Mutating a nanobody against a bacterial lumazine-binding protein

The target was a bacterial lumazine-binding protein: MTNDTLDIQRIRQTVQLYFDGMYRSDVEKLKKAFHPSAALMGYFSGNLTRLPLEKWLEMVAARPSPAKNGEEYNMSLVSMDLTETVAVVKVRDYYLGLWFTDYLSLLKIEDTWRIVNKIFHHEPKVKAL

The starting nanobody, numbered sequentially along its chain, was: QVQLVESGGGLVQAGGSLRLSCAASGFTNIPAIYWWYRQAPGKEREWVAAIITNDGYTWYADSVKGRFTISRDNAKNTVYLQMNSLKPEDTAVYYCNVYLFLRGGDVDMYWGQGTQVTVSA

In silico complex, binder last:
């Protein structure tokens, strides 16, 4: 297996932790997928949202998971751009009734890849007040 | 202090209707998403309907689409859940929840105390 092939496989494993963590509200899987210093930013309801990882994990834990709400699993990797120790992954996920497009920035830390930043967009767009 | 107070619950026969209210206080002019959740005995809480205050966009869980309608009266700072064609499986405590989108990107979340809805066969 080449170094690029192994890195692609490991990035996909981290992204799968992210998907499973989102689908089942599994905070421990999300903690494994993300670097502790990660932050999430995007526009939600037309307003800039800026969440440190720990705050976002609290919000995830406070509400029912897509799985418990009977949602079908709809989470997929769209594209990946990898250079040595850095990567950007575009994903699409259906989460609690809304479609999201996420761009995940990842770093290779030892033998694992960790998400260090998430920016997101949801459909449909909502005009800000 | 932010408060959410649900009302309008009660006992109704299958096929009937109820209208729930969630009266909000303690904030003004803050962009928000309101959610209705429900929790049946022995089950985990689930969301059923949501509304965004900016333009009134709404969306629903599949289990209630076509039967439930969420709406808002901005003047009364109140969100409603109109529940039609009720089924015994709609029996639950219904909770109002709000996400407030603060300046700087922070998000606050508040829950109401809940109102009981019982649908008899």
């Amino acid at each position: 297996m080449t170094n690029d092939t192994l890195d692609i496989q490991r990035i996909r494993q981290t992204v799968q932790l992210y998907f499973d963590g989102m689908y089942r509200s599994d905070v421990e899987k999300l903690k494994k997928a993300f670097h502790p210093s990660a932050a999430l930013m995007g526009y939600f309801s037309g307003n800039l949202t800026r969440l440190p990882l720990e705050k976002w994990l609290e919000m995830v834990a406070a509400r029912p998971s897509p799985a418990k709400n009977g949602e079908e699993y709809n989470m997929s990797l769209v594209s990946m751009d990898l250079t040595e120790t850095v990567a950007v992954v575009k994903v699409r996920d259906y989460y609690l009734g809304l479609w999201f497009t996420d761009y995940l920035s990842l770093l290779k830390i030892e033998d694992t890849w960790r998400i260090v930043n998430k920016i997101f967009h949801h459909e449909p767009k909502v005009k800000a007040l | 202090q932010v408060q959410l107070v649900e009302s309008g619950g009660g006992l109704v026969q299958a096929g009937g209707s109820l209208r729930l209210s969630c009266a909000a206080s303690g904030f003004t002019n803050i962009p928000a998403i309101y959610w209705w959740y429900r929790q049946a005995p022995g089950k985990e809480r689930e969301w059923v309907a949501a509304i965004i205050t900016n333009d009134g966009y709404t969306w629903y869980a599949d289990s209630v689409k076509g039967r439930f309608t969420i709406s808002r009266d901005n003047a009364k700072n109140t969100v409603y859940l109109q529940m039609n064609s009720l089924k015994p499986e709609d029996t639950a405590v219904y909770y109002c929840n709000v996400y407030l989108f603060l300046r700087g990107g922070d998000v606050d979340m508040y829950w109401g105390q809940g109102t009981q809805v019982t649908v008899s066969a």

Nothing here was measured in the lab, and all structures and binding effects are computed predictions.

Round 1 mutated Phe101 to His in CDR3, where the phenyl ring lay against the target's Phe44 and Asn47. Predicted affinity was lower, so the starting design remained the baseline. The mutant could not be placed reliably on the target, but a smaller, more polar ring was plausibly a poorer partner for Phe44.

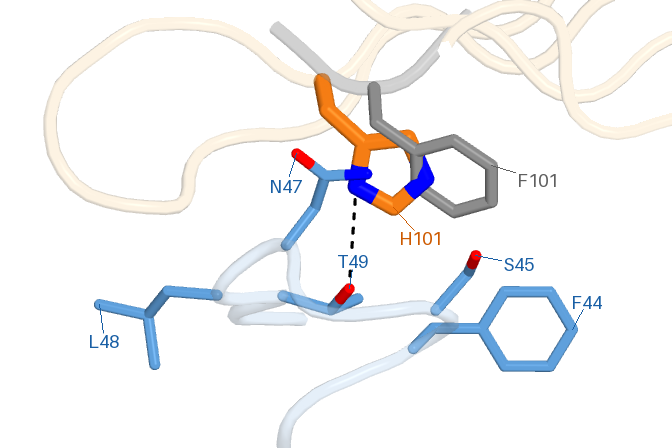
Phe101 to His, with the old side chain gray, the new one orange, and target Phe44, Ser45, Asn47, Leu48 and Thr49 blue. Only one of the repeated predictions is pictured each time, with dashes for its possible hydrogen bonds; a bond that most other predictions lack is treated as absent in the text.

Round 2 changed Met109 to Trp, at a CDR3 position that touched target Ala62. This was a better predicted binder and became the baseline. The indole rested against target Lys55, Glu58 and Met59. Nearby, binder Asp106 and Asp108 gained salt bridges to Lys55, and binder Val107 reached target Thr49. The broad ring probably covered this helix better than methionine and helped seat the adjoining loop.

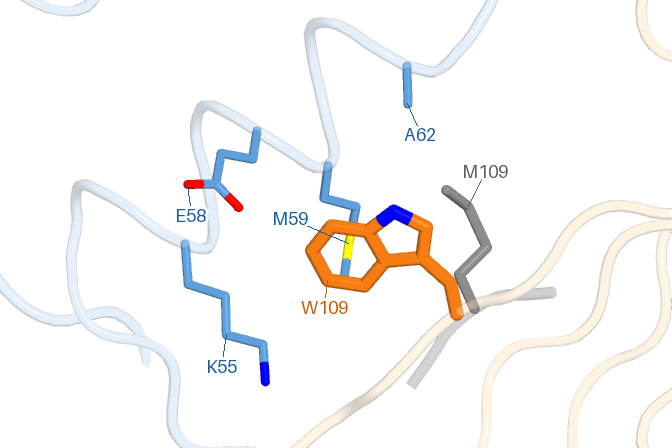
Met109 to Trp, with target Lys55, Glu58, Met59 and Ala62.

Round 3 tried Gly105 to Gln in CDR3. The glycine made a backbone-to-backbone hydrogen bond with target Arg50. Predicted affinity was much lower, and the mutation was dropped. No dependable pose emerged. Pairing with that target strand may require a close approach or backbone angles that a side chain would hinder.

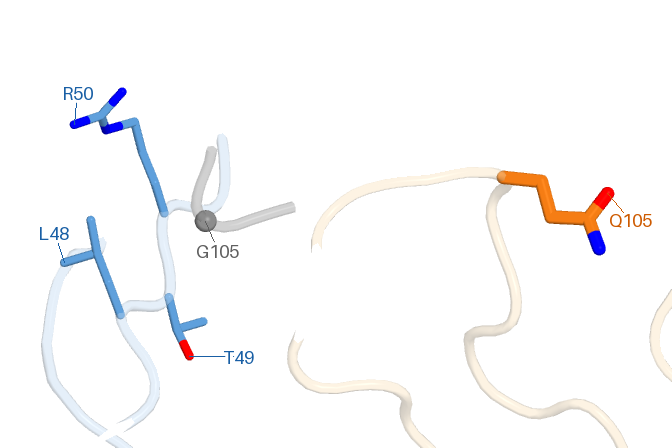
Gly105 to Gln, overlaid on the baseline pose, with target Leu48, Thr49 and Arg50.

Round 4 mutated Asp55 to Ala in CDR2, where the aspartate hydrogen-bonded to target Ser45. The result was a poorer predicted binder, and the baseline held. Ala55 and binder Ile52 now touched target Val126, binder Asn54 reached target Leu129, and binder Tyr37 hydrogen-bonded to target Arg63. Apparently these additions did not make up for the lost bond to Ser45.

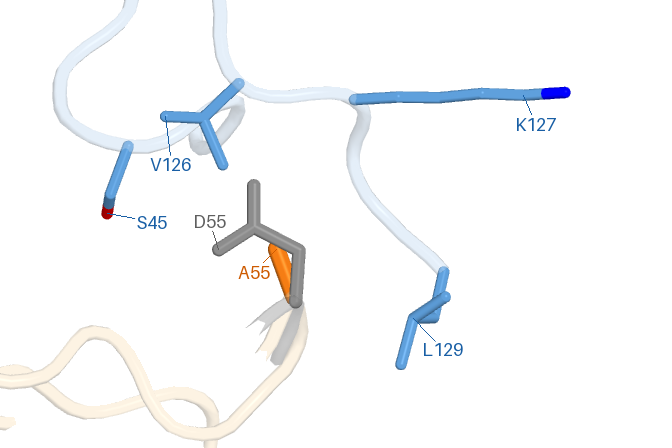
Asp55 to Ala, with target Ser45, Val126, Lys127 and Leu129.

Round 5 changed Trp109 to Pro, replacing the ring that lay along target Lys55, Glu58 and Met59. The mutant was a far poorer predicted binder and was discarded. Its placement was uncertain. Proline offers much less surface and restricts the backbone, and either could have unsettled CDR3.

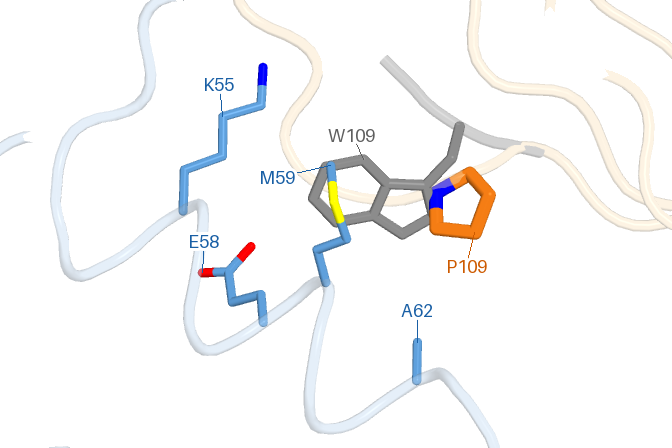
Trp109 to Pro, overlaid on the baseline pose, with target Lys55, Glu58, Met59 and Ala62.

Round 6 tried Val107 to Leu in CDR3. The valine contacted target Thr49 and Leu51, and its backbone hydrogen-bonded to target Lys55. Predicted affinity came out much lower, so valine stayed. There was no trustworthy pose to inspect. Since both residues are hydrophobic, shape was the likelier cause: leucine is longer and lacks the beta branching that favors an extended backbone.

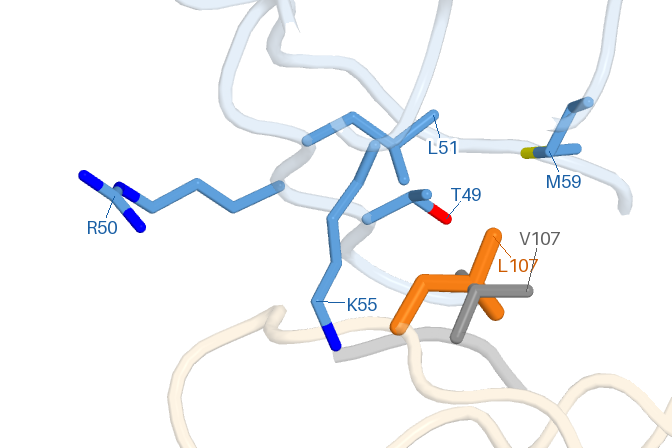
Val107 to Leu, with target Thr49, Arg50, Leu51, Lys55 and Met59.

Round 7 mutated Gly104 to Tyr, at a CDR3 position that only grazed target Arg50. This gave a poorer predicted binder, which was not kept. The tyrosine merely brushed target Leu48, and binder Asp106 lost its salt bridge to target Lys55. The bulk seemed to disturb the loop without finding a surface to cover.

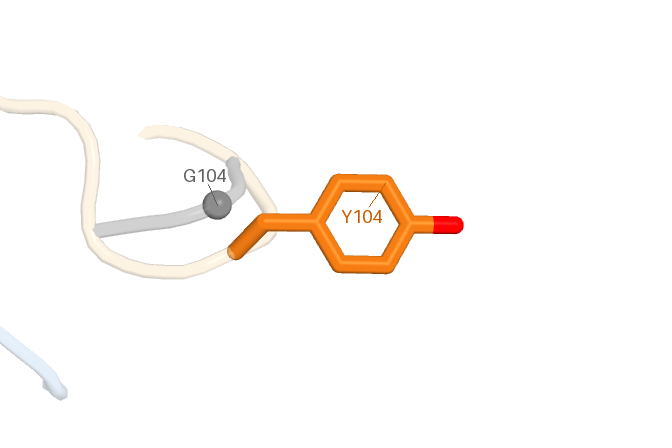
Gly104 to Tyr, with no target residue near enough to be drawn.

Round 8 combined Ile52 to Gln and Tyr57 to Trp in CDR2. Ile52 touched target Ser45, while Tyr57 leaned on target Lys125 and hydrogen-bonded to its backbone. Predicted affinity was far lower, and neither mutation was retained. Gln52 hydrogen-bonded to Ser45 and Trp57 still touched Lys125, but the nanobody shifted. Its Tyr37 met target Arg63 and its Asp106 formed a salt bridge with target Arg50. Meanwhile, framework Glu44 lost its packing against target Lys68, and framework Trp47 lost its backbone hydrogen bond to target Asn69 and its contact with Gly97. That loosening may explain the result, though neither mutation could be blamed individually.

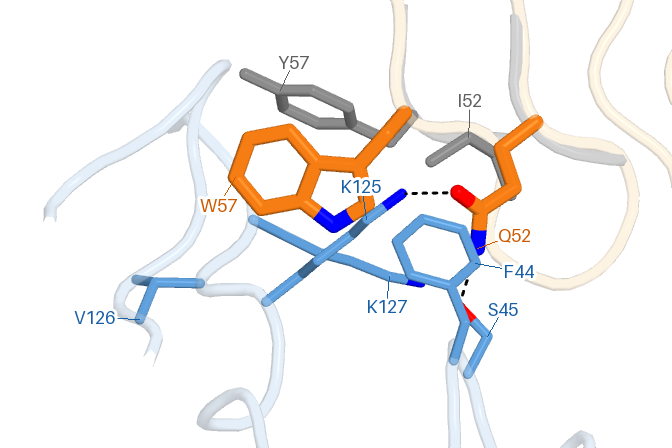
Ile52 to Gln and Tyr57 to Trp, with the old binder overlaid on the new pose beside target Phe44, Ser45, Lys125, Val126 and Lys127.

Round 9 changed Gly105 to Ala, at the CDR3 residue whose backbone paired with target Arg50. It produced a much poorer predicted binder, leaving the baseline unchanged. The complex could not be modelled with confidence. With both a methyl group and the longer glutamine disfavored, the position appeared to need glycine itself.

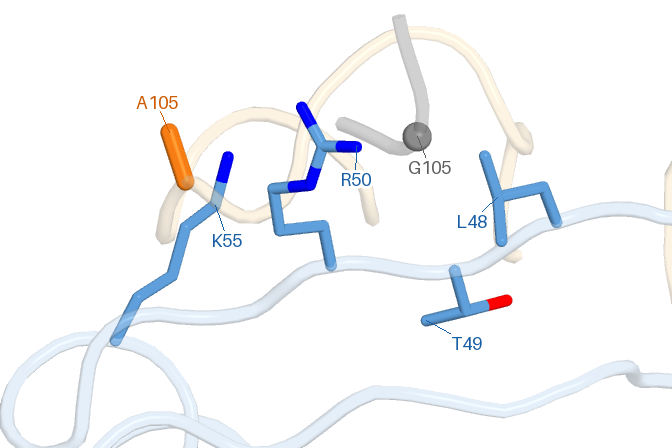
Gly105 to Ala, overlaid on the baseline pose, with target Leu48, Thr49, Arg50 and Lys55.

Round 10 tried Asn54 to Tyr in CDR2, where the asparagine hydrogen-bonded to the backbone of target Ser45. Predicted affinity was much lower, so asparagine stayed. No clear binding mode was found. A long aromatic side chain probably could not reproduce the small amide's short-range bond.

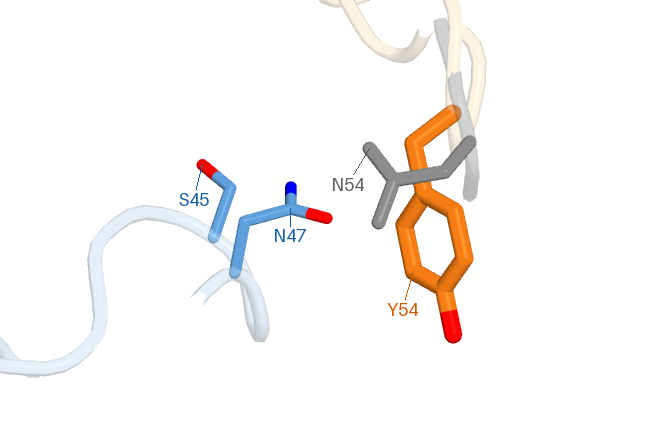
Asn54 to Tyr, with target Ser45 and Asn47.

Round 11 mutated Tyr57 to Phe in CDR2. The tyrosine lay against target Lys125 and hydrogen-bonded to its backbone. Predicted affinity was higher, and Phe57 joined Trp109 in the baseline. The ring now sat against target Leu98, His122 and Pro124. Binder Ile52 gained contact with target Phe44, while binder Val107 lost touch with target Thr49. Removing the hydroxyl likely freed the ring to settle on a more nonpolar patch, a trade worth more than the hydrogen bond.

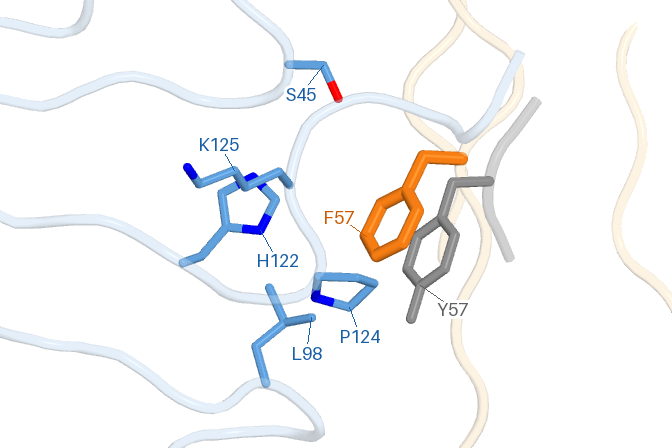
Tyr57 to Phe, with target Ser45, Leu98, His122, Pro124 and Lys125.

Round 12 paired Asp55 to Glu in CDR2 with Asp108 to Asn in CDR3. Asp55 hydrogen-bonded to target Ser45, and Asp108 formed a salt bridge with target Lys55. The double mutant was a far poorer predicted binder and was set aside. Glu55 touched Ser45 without the hydrogen bond, and Asn108 hardly reached Lys55. Binder Ile52 and Phe57 lost contact with target Phe44 and His122, respectively, although binder Asp106 gained a salt bridge to target Arg50 and Val107 regained target Thr49. The added length at 55, the missing charge at 108, or both could have been responsible.

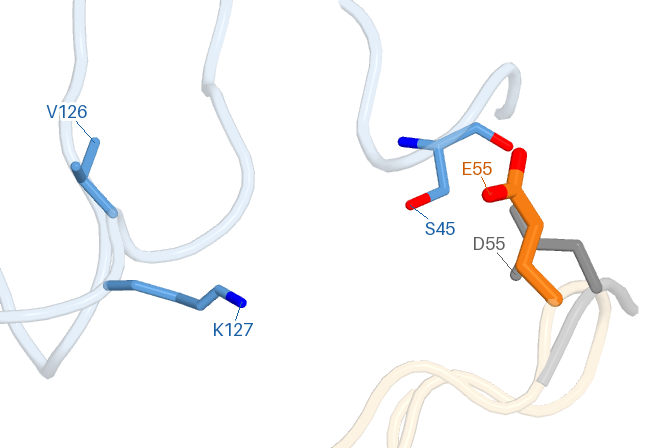
Asp55 to Glu, with target Ser45, Val126 and Lys127.

Round 13 changed Trp109 to Glu in CDR3. In this baseline the indole contacted target Glu58 and Met59. Predicted affinity was far lower, and tryptophan was kept. The glutamate made only glancing contact with Met59, and framework Trp47 lost its packing against target Asn69. Putting a negative charge near Glu58 probably compounded the loss of ring surface.

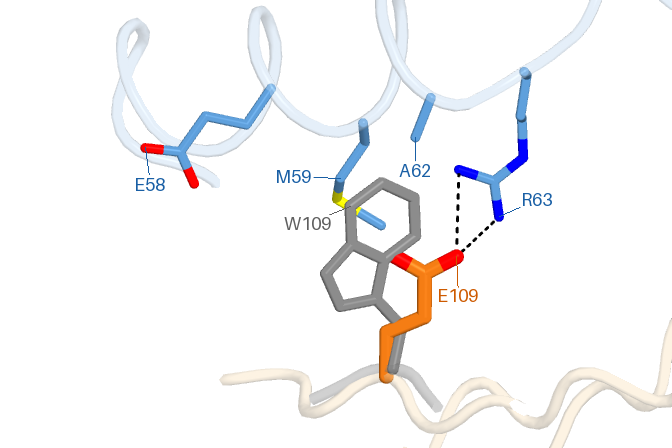
Trp109 to Glu, with target Glu58, Met59, Ala62 and Arg63.

Round 14 combined Val107 to Gln and Asp108 to Ile in CDR3. Val107 touched target Leu51 and Lys55 and made a backbone hydrogen bond to that lysine, which was also the salt-bridge partner of Asp108. The pair made a much poorer predicted binder and was dropped. No reliable pose was obtained. A polar group at a hydrophobic contact and a missing negative charge were both plausible causes, but they could not be separated.

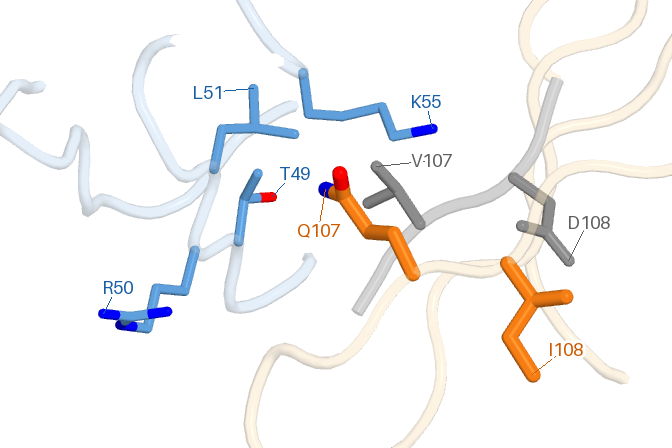
Val107 to Gln and Asp108 to Ile, with target Thr49, Arg50, Leu51 and Lys55.

Round 15 paired Thr58 to Ser in CDR2 with Tyr99 to Phe in CDR3. Thr58 had no consistent contact with the target, and Tyr99 rested against target Met59. This was a better predicted binder, and both mutations entered the baseline. Ser58 likewise made no lasting contact, Phe99 touched target Thr49 as well as Met59, and binder Trp35 gained contact with target Arg63. A less polar ring may have fitted better here, but an indirect effect of Ser58 could not be excluded.

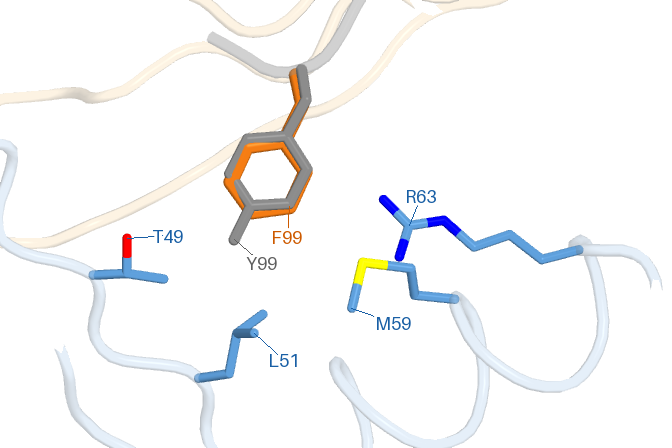
Tyr99 to Phe, with target Thr49, Leu51, Met59 and Arg63.

The best design carried Tyr57 to Phe, Thr58 to Ser, Tyr99 to Phe and Met109 to Trp. It was a far better predicted binder than the starting nanobody, with a confidently modelled interface.

Its sequence was: QVQLVESGGGLVQAGGSLRLSCAASGFTNIPAIYWWYRQAPGKEREWVAAIITNDGFSWYADSVKGRFTISRDNAKNTVYLQMNSLKPEDTAVYYCNVFLFLRGGDVDWYWGQGTQVTVSA

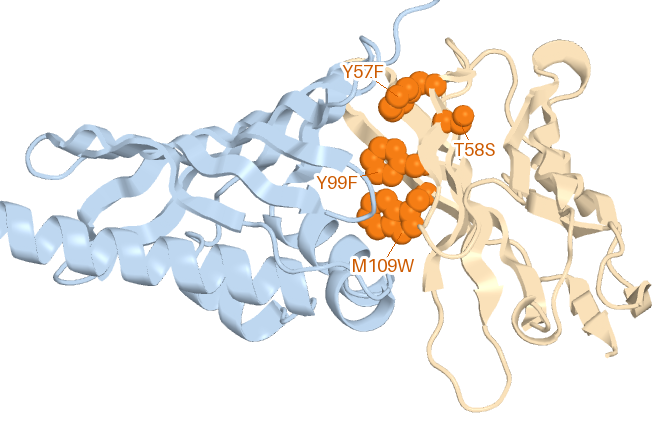
The whole final complex, with the target pale blue, the binder pale orange, and side chains that differ from the start as orange spheres.

For this target, the predictions favored aromatic rings matched to their patches: Trp109 along the helix bearing target Lys55, Glu58 and Met59, Phe57 against target Leu98, His122 and Pro124, and Phe101 beside target Phe44. Phe99 near target Thr49 and Met59 was also favored, though only tested together with Ser58.

They also favored keeping the small residues around those rings. In CDR3, that meant Gly105 for backbone pairing with target Arg50, compact Val107 against target Leu51, and probably an acidic residue at 108 for target Lys55. In CDR2, it meant short, polar Asn54 and Asp55 for hydrogen bonds to target Ser45. Binder Pro31, Ile33, Trp35, Tyr37, Glu44, Trp47 and Trp59 also lined the modelled interface, but were never varied.

The predictions argued against adding side chains at 105 or bulk at 104, lengthening Val107, putting histidine at 101 or proline or glutamate at 109, and giving up the bonds to target Ser45. They also disfavored Gln52 combined with Trp57, which shifted the pose at the expense of framework contacts.